Side-chain replacements in a nanobody designed against a TACO1/YebC-like protein

The target was a TACO1/YebC-like second and third domain-containing protein.

Target sequence: MPADNIKRNIDKATGNLEGVTYEEIRYEGYGVGGAAVMIDTMTDNKVRTVAEIRHILSKNGGNLGTDGSVAFQFQHCGQFFFAPGTDENKLMEVALEAGAQDVIVHDDGSQEVLCAPNDFEAIQTAFAQAGLKAELAQITMRAENTIELSEEEAQKMQKLLDALEEQDDVQDVYHNAELDV

Starting nanobody, numbered sequentially rather than by an antibody scheme: EVQLVESGGGLVQPGGSLRLSCAASGVTVDDNIMGWFRQAPGKGREFVATHRITSDGSRTNYADSVKGRFTISRDNAGNSVYLQMNSLRAEDTAVYYCLFAYKDPRYPNNYIKYWGQGTQVTVSS

This is the structural model for those sequences.
């Protein structure tokens, strides 16, 4: 359990009044190969958090950018992925009637449905009622332009992402690198 | 109807210079981003440089691979962006795309983005 969580619980148990507040802060920067990276945090100490994120990025082939530096490369959206073989005509009809913004058929036959975040729950319900089952359904920051990394770059990028995700203050990490597993 | 028109590309020798220009029309937004991305054959579109205008001033960002060699700037009206490219290398060969972007007022976590048709830069002896 992170030290901040322990202190918070003790303060509640003792009735202690504390001026500690948590902030949601989004950091923007670049990873290996110039990949865009966006990092959502929840922190009670933004000086500590920015220092840790800057350090992780710098040690692992990236750098911290400024507010607005990479956010434009992503879209906040609802996202649904469907396996190859899902009825394309049915999926298109249900998705568009429910208010989806886009339906994309990928080269491997899988399909992706995009929507406004506010429409996510209604569209998910419409899919369930039509018997259409997504393999993945989420609200996310979707990268519109991706970059391919070399095998060596992809390994370094994965180390960078792992280090960010291990940070206690980090909630979500988004990026536009294509990584092979 | 928003249009972005790039110009200034061409063939240049290694170590040479080019100046790219991009003019935006059909859009008026105070807080906006203009910039340049590039795409080499067989690769994705990669970030080069951005220039952001806000009520608090302006900020620039550069890809590490171009820092110290490329300079991004805007005209006084803010509708055109320029990329001065010095000390060009073979690896700078790509189609360069102009970007115009601003926050969607209906969905402030999103950006509305427009891309130019691209201008070819070729660095070859």
């Amino acid at each position: 359990m992170p030290a901040d969580n322990i202190k918070r619980n003790i303060d509640k148990a003792t009735g202690n009044l504390e001026g500690v507040t948590y902030e949601e802060i989004r950091y923007e920067g670049y990873g290996v190969g110039g990949a865009a990276v966006m990092i959502d945090t929840m922190t009670d100490n933004k000086v500590r958090t920015v220092a840790e994120i800057r350090h992780i990025l710098s040690k692992n082939g990236g750098n911290l950018g400024t507010d607005g530096s990479v956010a434009f490369q992503f879209q906040h959206c609802g996202q649904f992925f469907f396996a190859p073989g899902t009825d394309e005509n049915k999926l298109m009809e249900v998705a568009l009637e429910a208010g989806a913004q886009d339906v994309i058929v990928h080269d491997d036959g899988s399909q992706e449905v995009l929507c406004a975040p506010n429409d996510f729950e209604a569209i998910q319900t419409a899919f369930a009622q039509a018997g259409l089952k997504a393999e993945l359904a989420q609200i996310t920051m979707r990268a519109e332009n991706t970059i391919e990394l070399s095998e060596e770059e992809a390994q370094k990028m994965q180390k960078l992402l792992d280090a960010l995700e291990e940070q206690d203050d980090v909630q979500d990490v988004y990026h536009n690198a294509e990584l092979d597993v | 109807e928003v249009q972005l028109v790039e110009s200034g590309g061409g063939l240049v020798q290694p170590g040479g210079s080019l100046r790219l220009s991009c003019a935006a029309s059909g859009v008026t937004v105070d807080d906006n981003i203009m910039g340049w991305f590039r795409q080499a054959p067989g690769k994705g579109r990669e970030f080069v440089a951005t220039h952001r205008i806000t009520s608090d001033g302006s900020r620039t960002n550069y890809a590490d691979s171009v820092k110290g060699r490329f300079t991004i700037s805007r005209d006084n009206a803010g509708n055109s962006v320029y990329l001065q490219m010095n000390s060009l290398r073979a690896e700078d060969t790509a189609v360069y795309y102009c970007l115009f972007a601003y926050k969607d007022p209906r969905y402030p976590n999103n950006y509305i983005k427009y891309w130019g048709q691209g201008t070819q830069v070729t660095v070859s002896s």

Nothing here was measured experimentally; all structures and binding effects were computational predictions.

Computationally, the binder carrying L99Y bound far less favorably than the starting design, which served as the running best. Leu99, in the binder's CDR3, had rested against Phe72, a helical residue of the target. With tyrosine there, no reliable binding arrangement emerged. The larger, more polar side chain may have fitted poorly beside the target's ring.

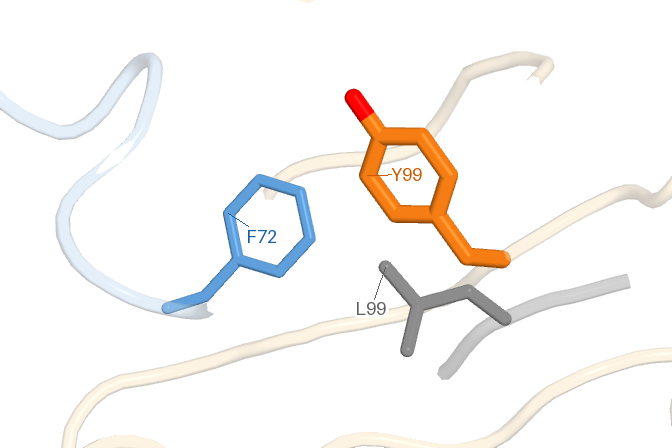
The L99Y replacement beside target Phe72, with the old side chain gray, the new one orange and the target blue. In every panel, a dashed line is a polar contact in that particular model; only those that persist from model to model count as bonds in the text.

With R52H/Y111V, the binder was predicted to hold the target far less firmly than the running best. Arg52 in CDR2 had formed a salt bridge with target Asp67 and a hydrogen bond to its backbone, while Tyr111 in CDR3 had lain against target Ala71 and Phe72. The variant could not be placed with confidence, and either replacement might have been responsible.

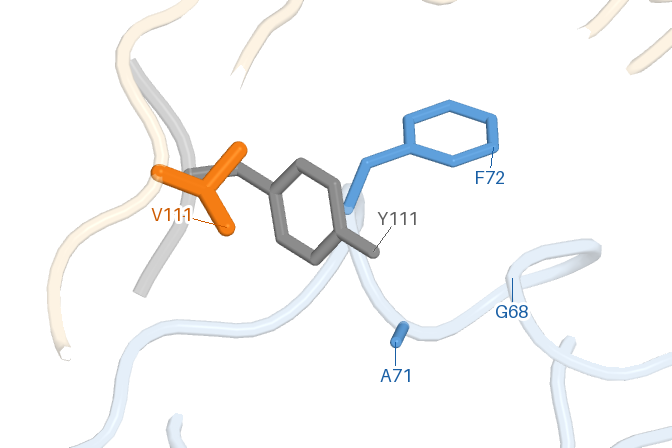
Y111V laid onto the earlier design's pose, with target Gly68, Ala71 and Phe72.

When N109W was assessed, the modelled binder performed like the running best. Asn109 in CDR3 had touched His76 on a target strand; tryptophan kept that contact and added a hydrogen bond to it. The extra interaction brought no evident benefit, and the replacement was not kept.

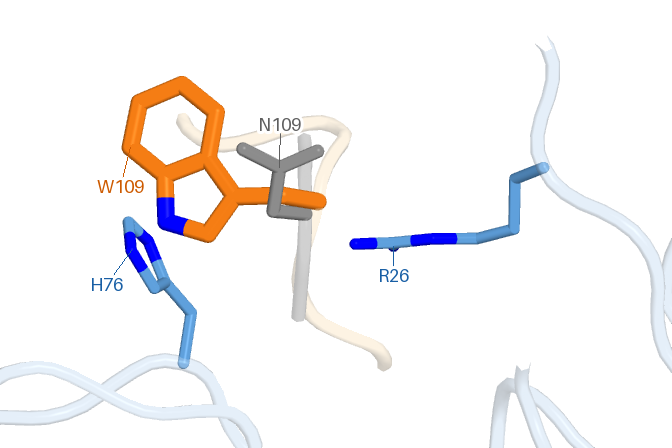
N109W with target Arg26 and His76.

For T50Q/K113M, the predicted result was essentially unaffected binding. Thr50 in CDR2 had contacted target Phe72; glutamine did too, while also reaching Ser69 and hydrogen bonding to its backbone. Lys113 in CDR3 had made a hydrogen bond to the Phe72 backbone and a salt bridge with target Glu144, whereas methionine simply leaned against both residues. Elsewhere, the backbones of binder Arg45 and Tyr111 gained hydrogen bonds to target Asn145 and Gln75, respectively. Gains and losses may have cancelled, and neither replacement was carried forward.

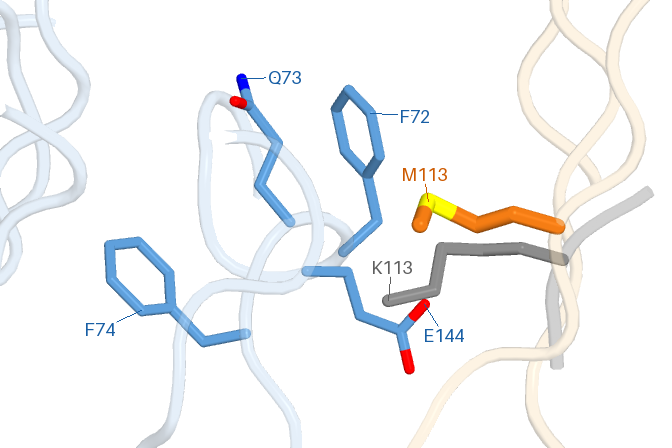
K113M with target Phe72, Gln73, Phe74 and Glu144.

The prediction for Y111F was that binding fell sharply. Phenylalanine retained the ring that had met target Ala71 and Phe72, yet no dependable complex resulted. This suggested that the tyrosine hydroxyl mattered, although the original contacts did not reveal why.

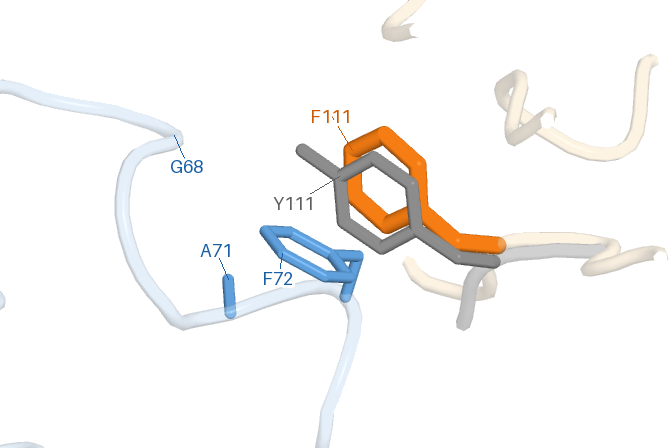
Y111F superimposed on the earlier design's pose, with target Gly68, Ala71 and Phe72.

In the calculations, the binder carrying K113A compared very unfavorably with the running best. Its position on the target became uncertain. Alanine had neither the charge to pair with target Glu144 nor the reach of lysine or methionine, so it probably left the space between Glu144 and Phe72 unfilled.

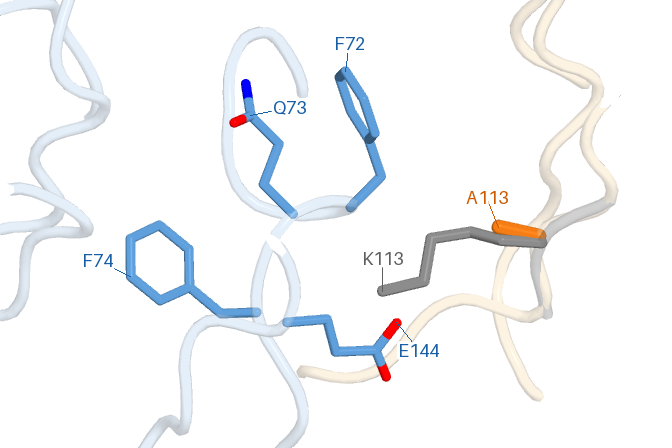
K113A laid onto the earlier design's pose, with target Phe72, Gln73, Phe74 and Glu144.

With Y111D, the binder was expected to grip the target much less firmly. Aspartate removed the aromatic ring from beside target Ala71 and Phe72, and no convincing bound structure was found. A short, charged side chain was plausibly a poor partner for that nonpolar patch, though Y111F had shown that a ring alone was insufficient.

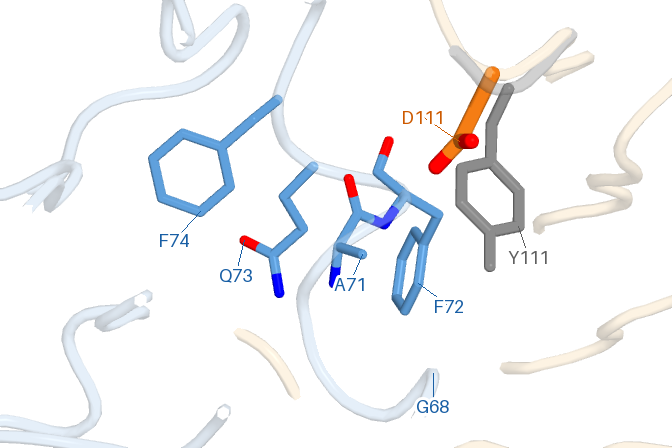
Y111D overlaid on the earlier design's pose, with target Gly68, Ala71, Phe72, Gln73 and Phe74.

On assessment of K113F, the modelled binder greatly underperformed the running best. Phenylalanine could not reproduce lysine's polar bonds to target Glu144 and the Phe72 backbone, and the binding mode was left unresolved. Since bulk alone did not serve, the position seemed to need a long, flexible chain.

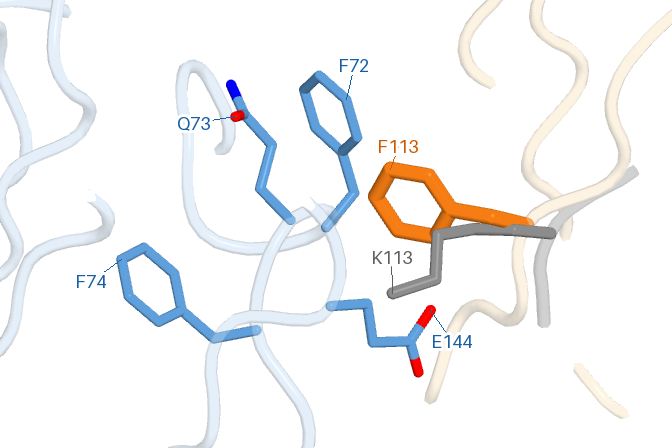
K113F laid onto the earlier design's pose, with target Phe72, Gln73, Phe74 and Glu144.

For R59Y/L99W, the computed result was much poorer binding. Arg59 in CDR2 had lain against target Thr66, and Leu99 against target Phe72; the variant gave no trustworthy structure for comparison. Crowding by tryptophan would have been consistent with L99Y, but its effect could not be separated from that of R59Y.

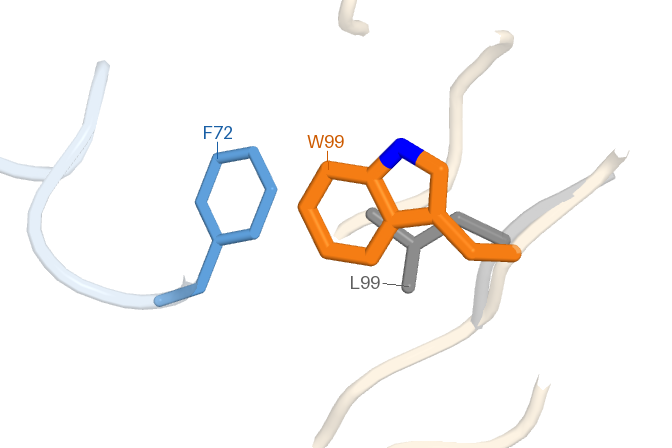
L99W superimposed on the earlier design's pose, with target Phe72.

The prediction for R52H/Y102V was that binding rose. Histidine gave up arginine's salt bridge and hydrogen bond to target Asp67 and only grazed Asp67 and Gly68. Binder position 102, in CDR3, had no persistent target contact as either tyrosine or valine. The contacts therefore did not explain the gain, and neither replacement could be credited alone, but the salt bridge was evidently dispensable in this combination. The variant became the running best.

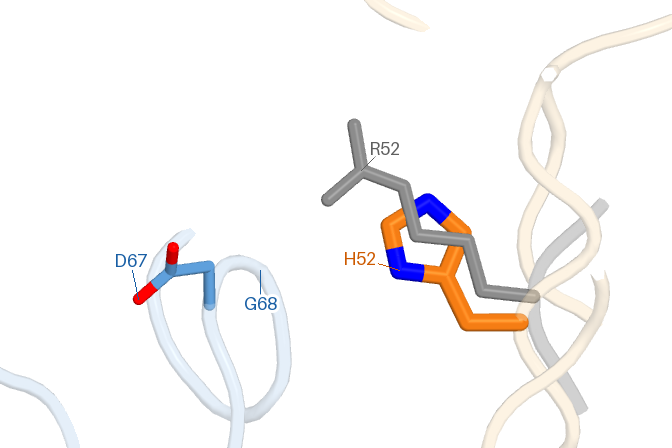
R52H with target Asp67 and Gly68.

Computationally, the binder carrying Y107K/Y111F bound far less favorably than the new running best. Tyr107 in CDR3 had only brushed target Gln101 and Ala116, whereas Tyr111 had sat against Ala71 and Phe72. The variant had no reliable placement. Y111F had been damaging by itself and might have accounted for the loss, leaving the effect of lysine unknown.

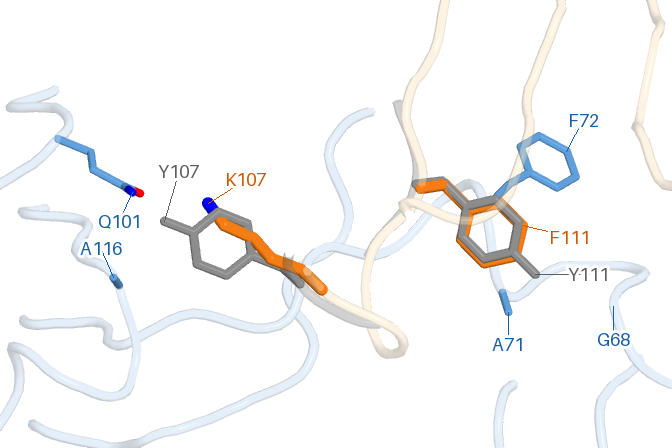
Y107K/Y111F with target Gly68, Ala71, Phe72, Gln101 and Ala116.

With R59G/N110D, the binder's predicted hold on the target was far weaker. In the running best, Arg59 contacted target Thr66 and hydrogen bonded to the Asp67 backbone. Asn110 in CDR3 lay against target Gln75 and His76 and hydrogen bonded to the His76 backbone. Glycine removed a whole side chain, and aspartate exchanged an amide for a negative charge. Either could have disturbed these backbone attachments, but no credible complex was available to tell.

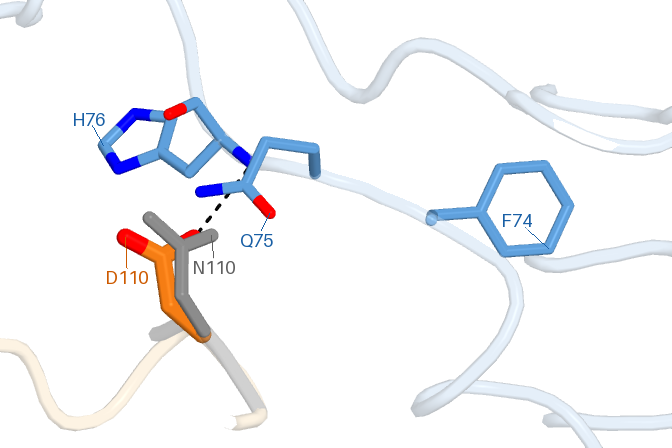
N110D with target Phe74, Gln75 and His76.

When N109Y was evaluated, the binder performed about as well as the running best in the predictions. Asn109 by then made a hydrogen bond to target His76 as well as touching it; tyrosine kept only the packing. Together with N109W, this suggested a roomy position where that bond counted for little. Asparagine was retained.

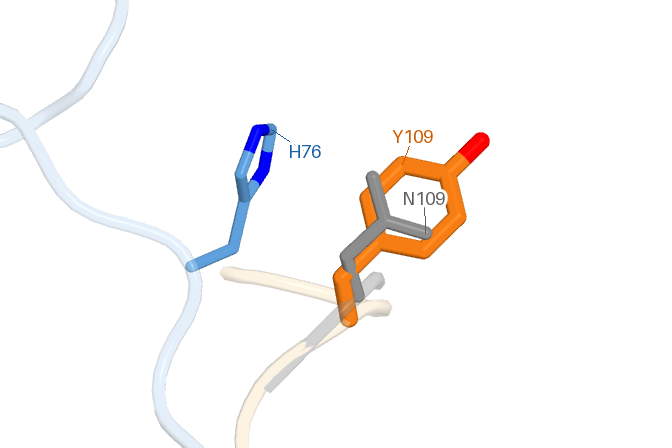
N109Y with target His76.

The outcome for L99F was poorer predicted binding. Phenylalanine contacted target Phe72 as leucine had, so pairing aromatic rings offered no advantage. The loss was milder than with tyrosine, consistent with a confined space that became less accommodating as the side chain grew.

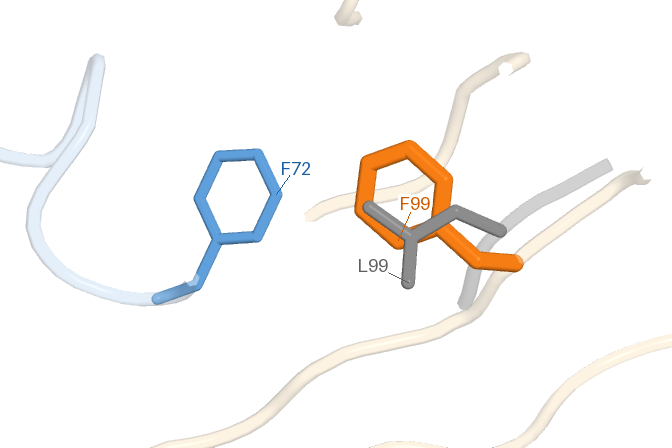
L99F with target Phe72.

The prediction for L99I was that binding increased. Isoleucine, equal to leucine in size, also rested against target Phe72. The unchanged contact did not explain the gain, but branching nearer the backbone may have improved the fit or steadied the local chain. The replacement joined R52H/Y102V in the running best.

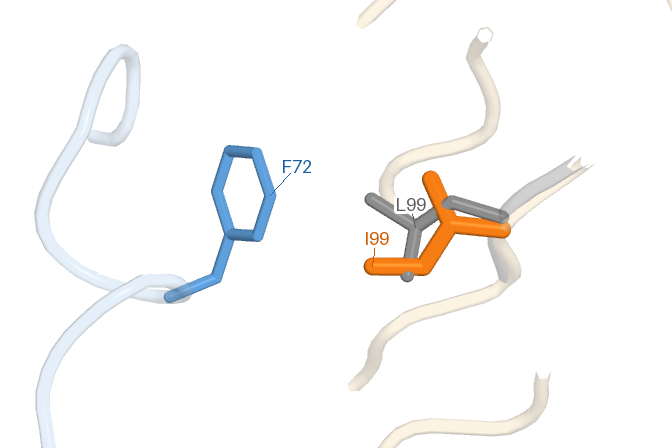
L99I with target Phe72.

In the calculations, the binder carrying Y107D compared favorably with the running best. Tyr107 had no lasting target contact in that design, whereas aspartate touched target His76 and hydrogen bonded to it. Binder Asn109 also gained a hydrogen bond to target Arg26, and binder Lys113 gained one to the backbone of target Phe74. A small hydrogen-bond acceptor appeared to suit the histidine and may have helped seat the rest of CDR3. The replacement was kept.

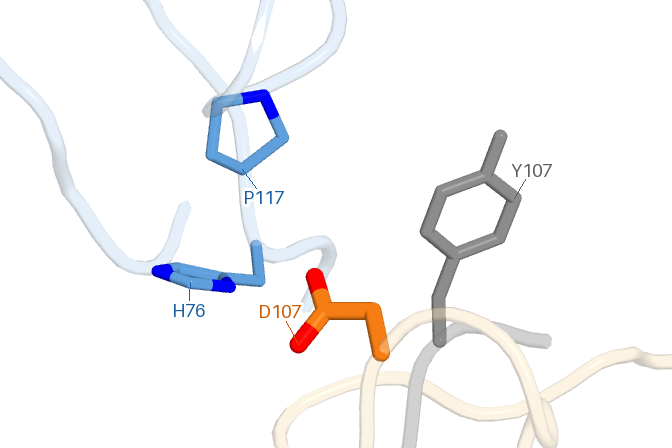
Y107D with target His76 and Pro117.

The best design overall carried R52H/L99I/Y102V/Y107D. Its interface was modelled with confidence, and it was predicted to bind far better than the starting nanobody.

Final sequence: EVQLVESGGGLVQPGGSLRLSCAASGVTVDDNIMGWFRQAPGKGREFVATHHITSDGSRTNYADSVKGRFTISRDNAGNSVYLQMNSLRAEDTAVYYCIFAVKDPRDPNNYIKYWGQGTQVTVSS

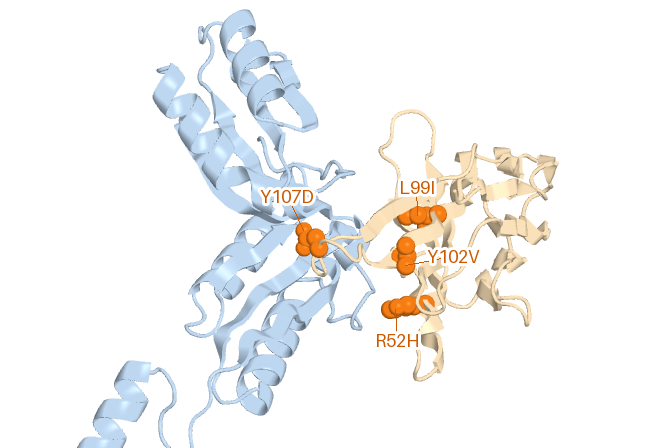
The whole final complex, with the target pale blue, the binder pale orange and the side chains that differ from the start as orange spheres.

The predictions favored a binder that closely surrounded target Phe72, using Ile33, Phe37, Thr50, Ile99 and Tyr111. Position 99 did best with a branched aliphatic side chain, isoleucine ahead of leucine, and position 111 with tyrosine, hydroxyl included. At position 113, a long, flexible lysine linked the target backbone at Phe72 and Phe74 with Glu144; methionine was tolerated but was tried only alongside T50Q.

Around target His76, the predictions favored small polar residues, Asp107 and Asn110, while position 109 accepted aromatic rings without benefit. Binder Arg59 held the target loop at Thr66 and Asp67, although the evidence for keeping it and Asn110 came from their joint replacement. The changes to avoid were aromatic rings at position 99, any of the tested departures from Tyr111, alanine or phenylalanine at position 113, and the combination R59G/N110D.